Researcher: A glutamate on one of the target's strands stands out, with the binder's second and third helices both offering it polar partners. The target is a bacterial SCP orthologue domain-containing protein from Actinomycetes, and the binder is a 74-residue minibinder.

Target sequence: MSNRRRIKVEAGRRALNDWRATDAPDRTTLATAVRYSLEELATRAPGNTVEVRVPPFGVTQCIAGPTHTRGTPPNVVETDADTWLALVTGALTWAQAVDAARVSATGTRSDLGEHLPLWP

Starting binder: MSRRIRRLIRIMFRLERLARRVYRFDRKTLIRHMLIAQSVYRQLKREGAPEEVVERADRVYVRFVYRAADLYDQ

Co-folded model of the target and the binder:
């Protein structure tokens, strides 16, 4: 999967700004912003302990620690694009997203609170 | 095993067969299958299906997620 750095900073920041400024951003803007932010998370916290899914736009693995062992629950975070982008920009806190059931976090190591936001 | 779980498993196996051909779907159809697979996985988990079944449904769902993400990665 695409764990390497592929979205240029300029394009990623533009997509994030467009997402903030637009009530209904198009799918290209959402895809670029999601993929850019997932790449950033994986760069800041490299590893294979947690899988973060923002379907249909992107998925990454991140955070150092034990790799999922067969027969144990995987560490998975899943959310929609608007929730994810709100989390990475600080418009929504991790605690708020969990309390509002806007994120699905399963597994004992699936708390992303210390890694978010990426860009307050 | 409940009647509802058995129905969900039948749908899961249908989706698993479709997942062997993920590269054949256009984006709209792929996302539709992905959303159905997500729903099946979540319902099996919510209904307390055996762990093996939930894990299999997750693997089917994730194949659609990764393929959908690949289409945006171009």

Modeller: That is the target's Glu78. The binder also lies over the target's Pro55 and Pro56 loop and the following strand, and forms salt bridges with its Arg6, Arg35 and Arg53. All structures and binding changes here are computed, with no measurement to confirm them. Each step is compared with the baseline, the best design so far.

Researcher: We begin with leucine in place of the binder's Val65, a third-helix residue that only grazes the target's Pro55. What happens?

Modeller: Computed binding goes up sharply, and this becomes the baseline. Leu65 packs against the target's Arg53, Pro55 and Val59. Its extra reach probably buries nonpolar surface that valine leaves uncovered.

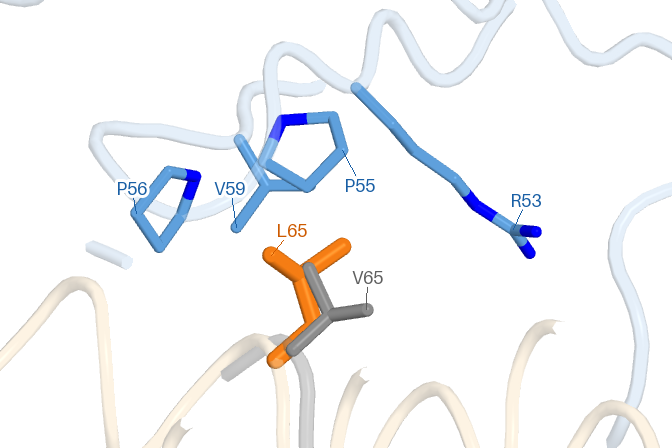
Leucine in place of Val65 near the target's Arg53, Pro55 and Val59, with the old side chain gray, the new one orange and target residues blue. Each close-up shows one of several predicted models, with close polar atoms joined by dashes; a bond that most other predictions lack is treated as absent in the text.

Researcher: What about histidine in place of neighbouring Tyr66, which hydrogen-bonds to the target's Glu51 and rests against it and Val59?

Modeller: Computed binding holds about level, so tyrosine stays. Histidine keeps Val59 but loses Glu51, suggesting that this hydrogen bond adds little.

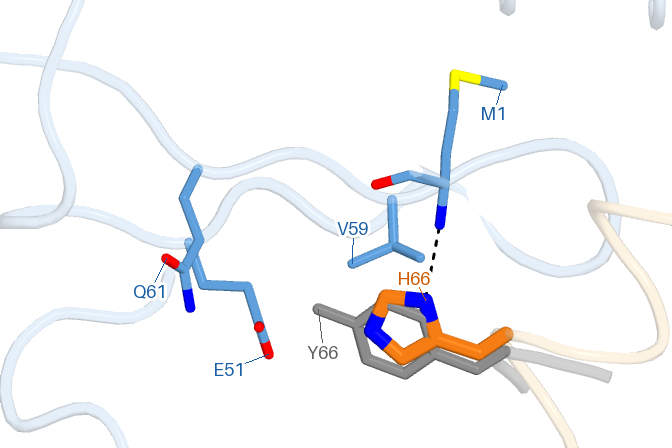
Histidine in place of Tyr66, with the target's Glu51 and Val59.

Researcher: Next come tryptophan in place of Arg42 and leucine in place of Tyr72. From the second helix, Arg42 forms a salt bridge with Glu78; near the binder's end, Tyr72 lies against the target's Ala31, Pro56 and Phe57.

Modeller: Computed binding goes down a long way. Trp42 hydrogen-bonds to Glu78 and packs against it and the target's Ser104. Leu72 keeps Pro56 and Phe57 but misses Ala31, and the binder's Lys45 loses a hydrogen bond to the target's Thr106. This pair alone cannot show which substitution is responsible.

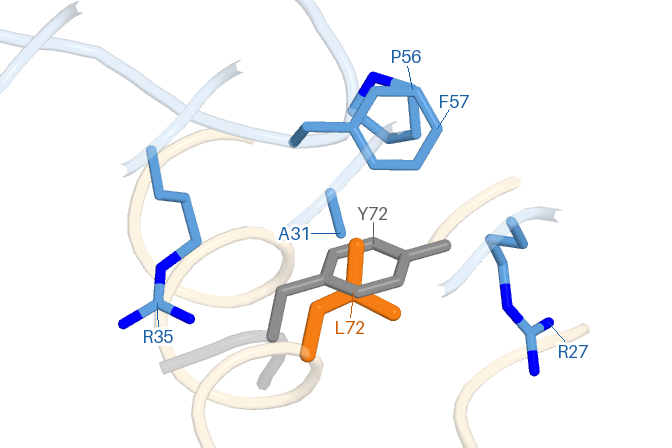
Leucine in place of Tyr72, with the target's Ala31, Pro56 and Phe57.

Researcher: And leucine in place of Tyr72 by itself, starting from those same tyrosine contacts?

Modeller: Again, computed binding goes down steeply. Leucine leaves all the ring's packing partners and settles against the target's Arg35. In this baseline, the smaller side chain seems a poor replacement for the broad ring, which could also account for the previous drop.

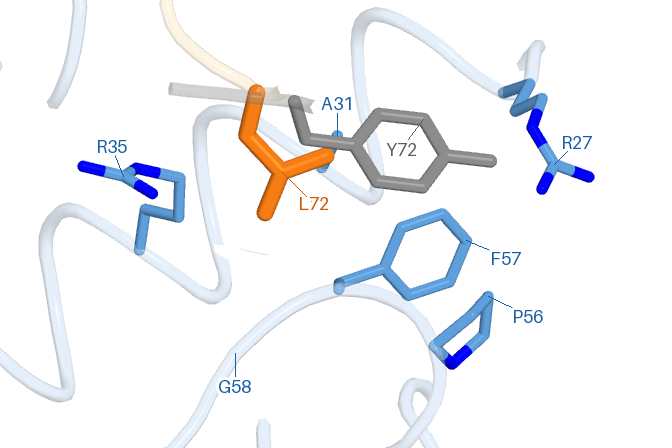
Leucine in place of Tyr72, with the target's Ala31, Arg35, Pro56 and Phe57.

Researcher: Now take leucine in place of Tyr61 with proline in place of Ala68, both in the third helix. Tyr61 packs against Arg53 and Glu78 and hydrogen-bonds to the latter; Ala68 brushes Pro56.

Modeller: Computed binding goes down heavily, and no reliable bound arrangement emerges. Leucine cannot supply the tyrosine's hydrogen bond, and proline tends to break helices. Either could be the cause.

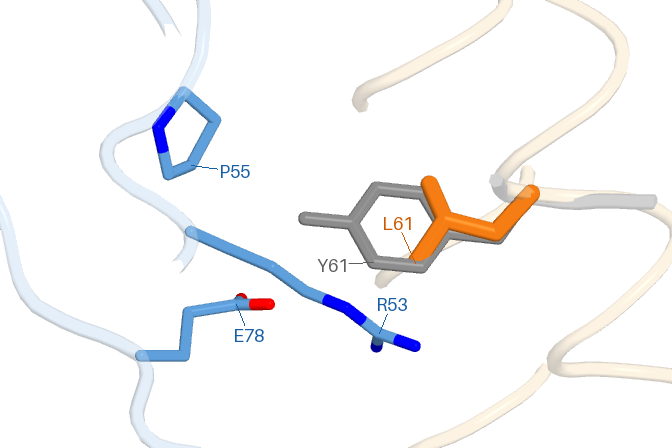
Leucine in place of Tyr61, laid onto the earlier design's pose, with the target's Arg53 and Glu78.

Researcher: How about asparagine in place of both Gln38 and Asp58? Gln38, in the second helix, hydrogen-bonds to Glu78, while Asp58, in the third, has a salt bridge with Arg53.

Modeller: With that pair, computed binding goes down. Both asparagines hydrogen-bond to the original partners, but the charge pairing with Arg53 is gone, as is the bond from Lys45 to Thr106. Lost charge or shorter reach may matter; the effects are not separated.

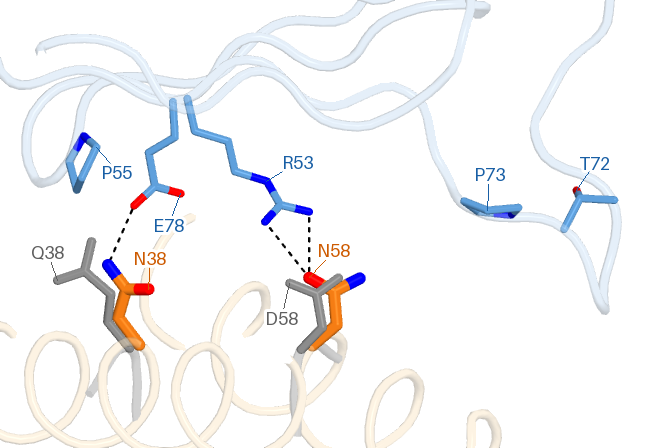
Asparagine in place of Asp58 and Gln38, with the target's Arg53 and Glu78.

Researcher: Consider lysine in place of Tyr61 and glycine in place of Ala68. The tyrosine spans Arg53 and Glu78, and the alanine just reaches Pro56.

Modeller: Computed binding goes down by a wide margin. Lys61 forms a salt bridge with Glu78 but brings positive charge close to Arg53, and Gly68 has no lasting contact. The binder shifts, and Arg42 loses its own bridge to Glu78. Charge repulsion and a more flexible helix are both plausible reasons.

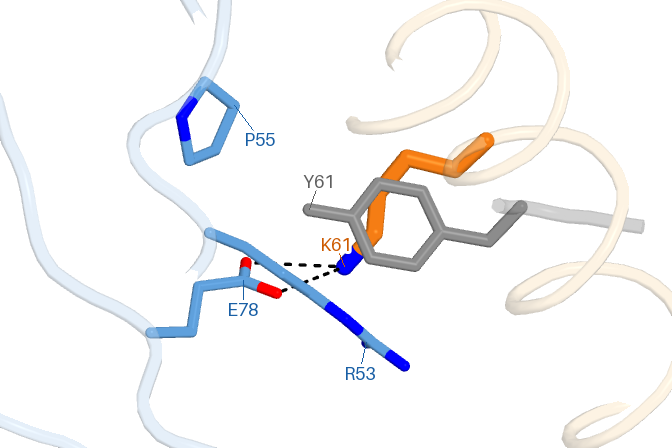
Lysine in place of Tyr61, with the target's Arg53 and Glu78.

Researcher: Then there is leucine in place of both Phe13 and Tyr72. Phe13, in the first helix, has no regular target contact; Tyr72 covers Ala31, Pro56 and Phe57.

Modeller: The drop in computed binding is large. Leu13 also stays off the target. Leu72 touches Phe57 and makes a backbone hydrogen bond to the target's Arg35, but gives up Ala31 and Pro56. Losing the ring is the likely cause, given its effect alone.

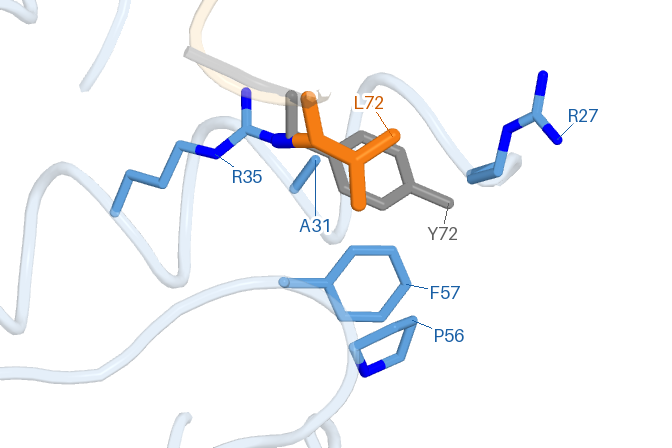
Leucine in place of Tyr72, with the target's Ala31, Arg35, Pro56 and Phe57.

Researcher: What of tryptophan in place of the binder's Arg59, which skims the target's Thr72, together with arginine in place of Tyr72 on that same nonpolar patch?

Modeller: Computed binding goes down markedly. Trp59 still only skims Thr72. Arg72 ends up near the target's Arg6 and against its Arg35, while the binder's Asp73 loses its salt bridge with Arg6. Crowded positive charges are a likely problem, though Trp59 may contribute.

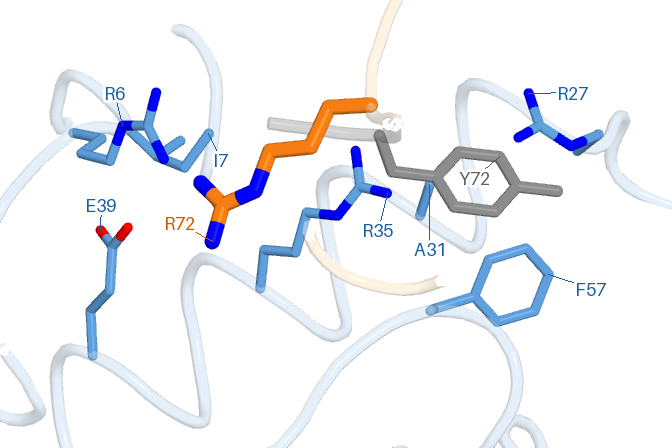
Arginine in place of Tyr72, with the target's Arg6, Arg35 and Phe57.

Researcher: Next is tryptophan in place of Arg42, the salt-bridge partner of Glu78, with isoleucine in place of Ala69, which sits on the target's Gly58.

Modeller: Computed binding goes up, and both substitutions enter the baseline. Trp42 hydrogen-bonds to Glu78 and spreads over the target's Val76, Glu78, Ser104, Ala105 and Thr106. Ile69 covers Phe57, Gly58 and Val59, with a backbone hydrogen bond to the target's Arg35. Both plausibly bury more strand surface, but neither earns the credit alone.

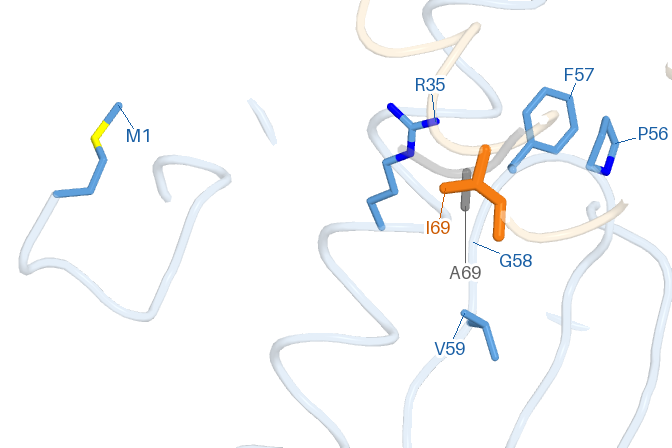
Isoleucine in place of Ala69, with the target's Phe57, Gly58 and Val59.

Researcher: What does arginine in place of Leu65 do? The leucine now rests on Arg53 and Pro55.

Modeller: Computed binding goes down drastically, with no dependable placement of the binder. Arginine would presumably push a positive charge into a nonpolar contact beside Arg53.

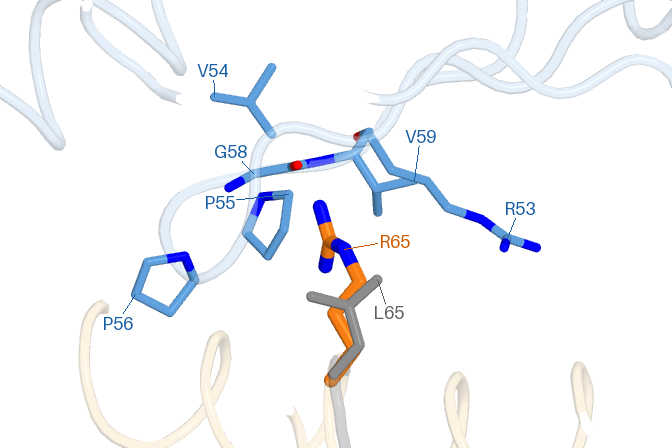
Arginine in place of Leu65, laid onto the earlier design's pose, with the target's Arg53 and Pro55.

Researcher: And valine in place of Leu65, at that same contact with Arg53 and Pro55?

Modeller: Here computed binding goes down, though less severely. Valine only brushes Val59, and Tyr66 loses its bond to Glu51. The variants at this position suggest a need for both nonpolar character and reach.

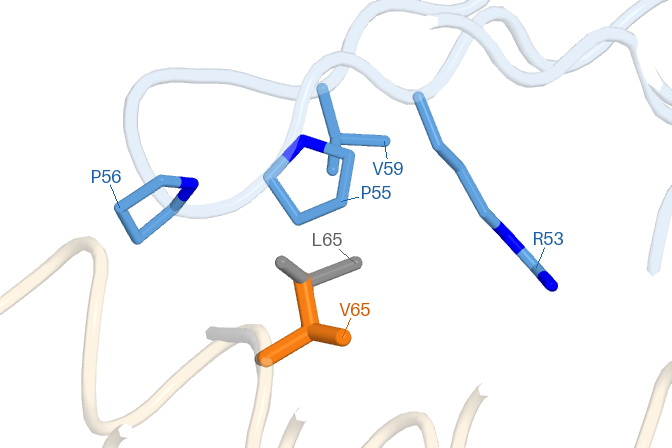
Valine in place of Leu65, with the target's Arg53, Pro55 and Val59.

Researcher: Now tyrosine in place of the binder's Leu35, with leucine in place of Tyr72. Leu35, in the second helix, has no settled target contact. Tyr72 currently hydrogen-bonds to the target's Arg27 and packs against it, Pro56 and Phe57.

Modeller: Computed binding goes up, making this the baseline. Leu72 keeps all that packing without the hydrogen bond, Tyr35 lightly touches Pro55 and Pro56, and Asp73 gains a salt bridge with Arg6. Leu72 fares poorly in the earlier baseline, so context evidently matters. Perhaps Ile69 or Tyr35 helps seat it, but the contacts do not settle that.

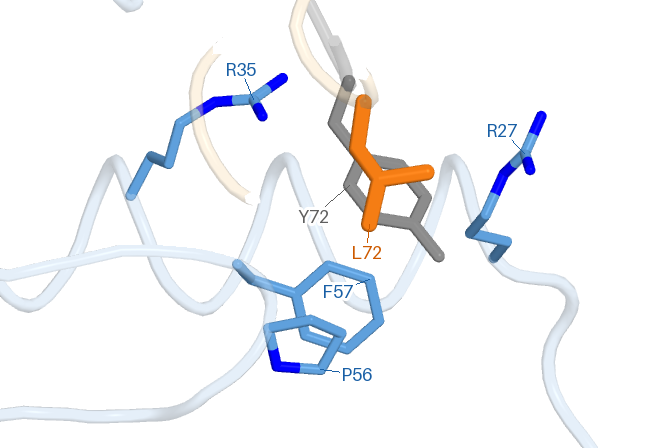
Leucine in place of Tyr72, with the target's Arg27, Pro56 and Phe57.

Researcher: What about tryptophan in place of Tyr41 and histidine in place of Tyr66? Tyr41, in the second helix, grazes Arg53, Val76 and Thr106; Tyr66 bonds to Glu51 and lies on Val59.

Modeller: Computed binding goes down. Trp41 makes only glancing contacts, His66 has no consistent partner, and Trp42 loses Val76 and Glu78. The bulkier ring may disturb its neighbour. His66 alone is neutral earlier, but in a different baseline.

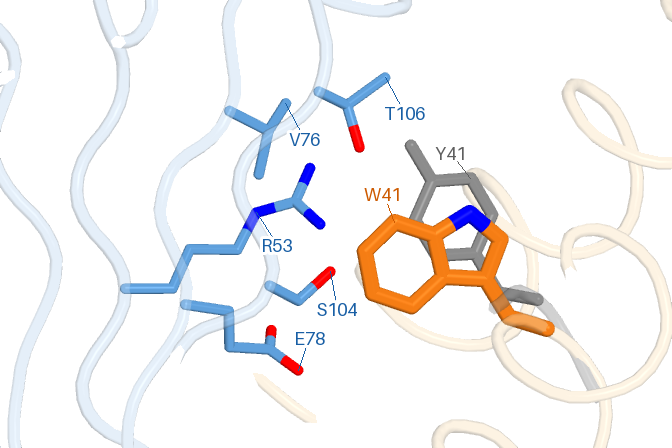
Tryptophan in place of Tyr41, with the target's Arg53, Val76 and Glu78.

Researcher: Take histidine in place of Tyr35, which brushes the two prolines, and lysine in place of Gln38, which packs against Glu78 and hydrogen-bonds to it.

Modeller: The pair sends computed binding down. His35 falls out of regular contact, and Lys38 touches Glu78 without a hydrogen bond or salt bridge. Either loss could matter; an opposite charge nearby does not guarantee pairing.

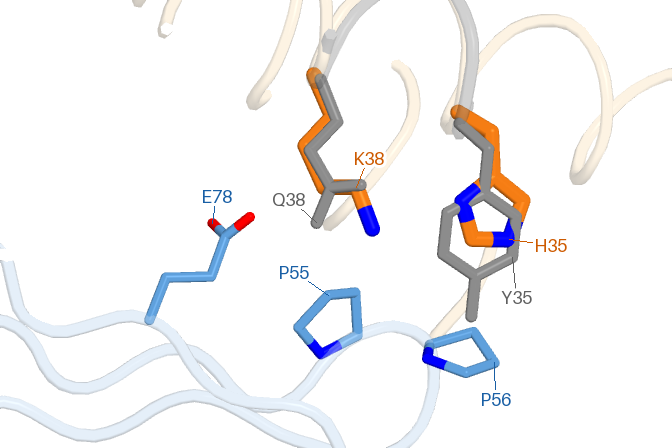
Lysine in place of Gln38 and histidine in place of Tyr35, with the target's Pro55, Pro56 and Glu78.

Researcher: Then lysine in place of the binder's Arg27, a second-helix residue near the target's own Arg27, plus glutamate in place of Gln38, the hydrogen-bond partner of Glu78?

Modeller: Computed binding goes down greatly, and the binder's position becomes uncertain. Lysine preserves the charge, whereas Glu38 would set one acid against another. That repulsion is the likelier explanation, though it is not isolated.

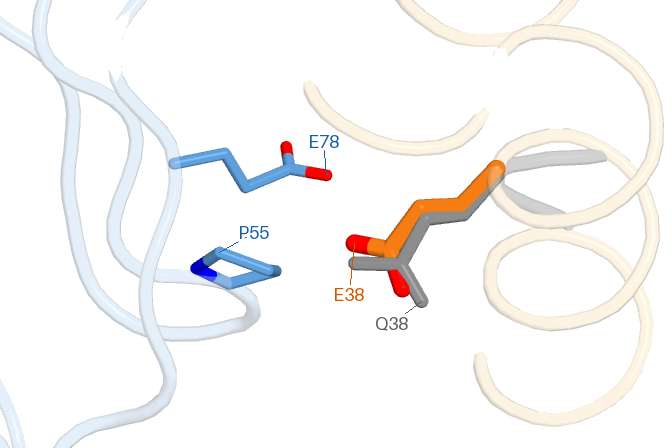
Glutamate in place of Gln38, laid onto the earlier design's pose, with the target's Pro55 and Glu78.

Researcher: And glycine in place of the binder's Arg27, which has that like charge nearby?

Modeller: Computed binding is essentially unchanged, so arginine remains. Glycine makes no sustained contact, and Leu72 loses touch with the target's Arg27. Any relief from repulsion may be small or offset.

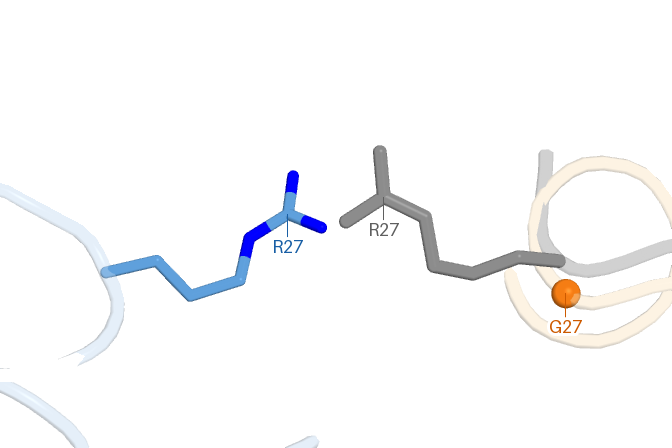
Glycine in place of the binder's Arg27, with the target's Arg27.

Researcher: What about tryptophan in place of Tyr61, whose ring lies against Glu78 and whose hydroxyl bonds to it?

Modeller: Computed binding goes down a great deal. Trp61 packs against Pro55 and Glu78 but makes no hydrogen bond, while Gln38 and Trp42 lose some packing. Tyrosine's size and hydroxyl seem to suit this spot better than extra bulk.

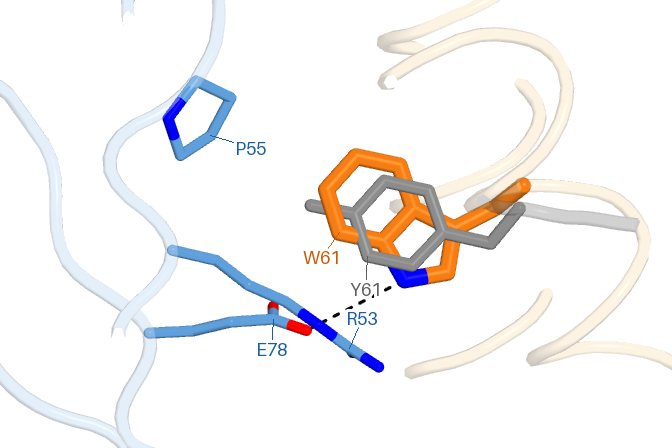
Tryptophan in place of Tyr61, with the target's Arg53, Pro55 and Glu78.

Researcher: Which design is best overall?

Modeller: The one carrying Tyr35, Trp42, Leu65, Ile69 and Leu72. Its computed binding is far above the start, and its interface is predicted with confidence.

Final binder: MSRRIRRLIRIMFRLERLARRVYRFDRKTLIRHMYIAQSVYWQLKREGAPEEVVERADRVYVRFLYRAIDLLDQ

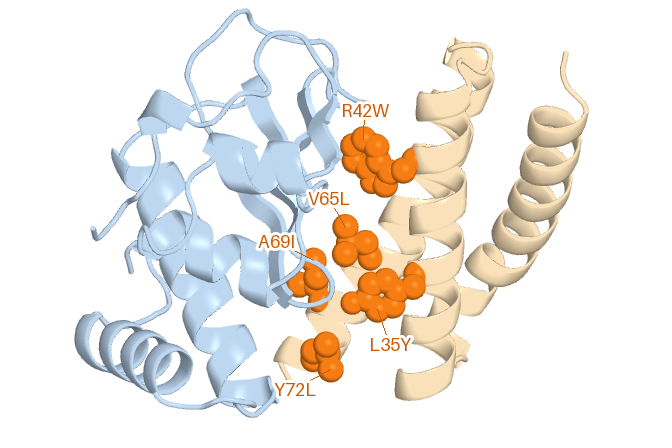
The final complex, with the target pale blue, the binder pale orange and side chains that differ from the start as orange spheres.

Researcher: So what does this target want from a binder?

Modeller: The predictions favor nonpolar cover from the target's Pro55 to Val59, supplied by the binder's Met34, Leu65, Ile69 and Leu72. Leucine at 65 has the clearest individual support. Trp42, covering the strands around Glu78, is favored together with Ile69. Position 72 depends on its surroundings: tyrosine is preferred early, and leucine succeeds only with Tyr35, Trp42 and Ile69 present.

They also favor neutral hydrogen-bond donors around Glu78, namely Gln38, Trp42 and especially Tyr61, and keeping Asp58 and Asp73 opposite the target's arginines. Binder positions 27 and 66 look more tolerant. They disfavor a short or positively charged residue at 65 and tryptophan at 61. On evidence from paired substitutions, they also argue against positive charge at 61 or 72, an acid at 38, extra bulk at 41, and proline or glycine at 68.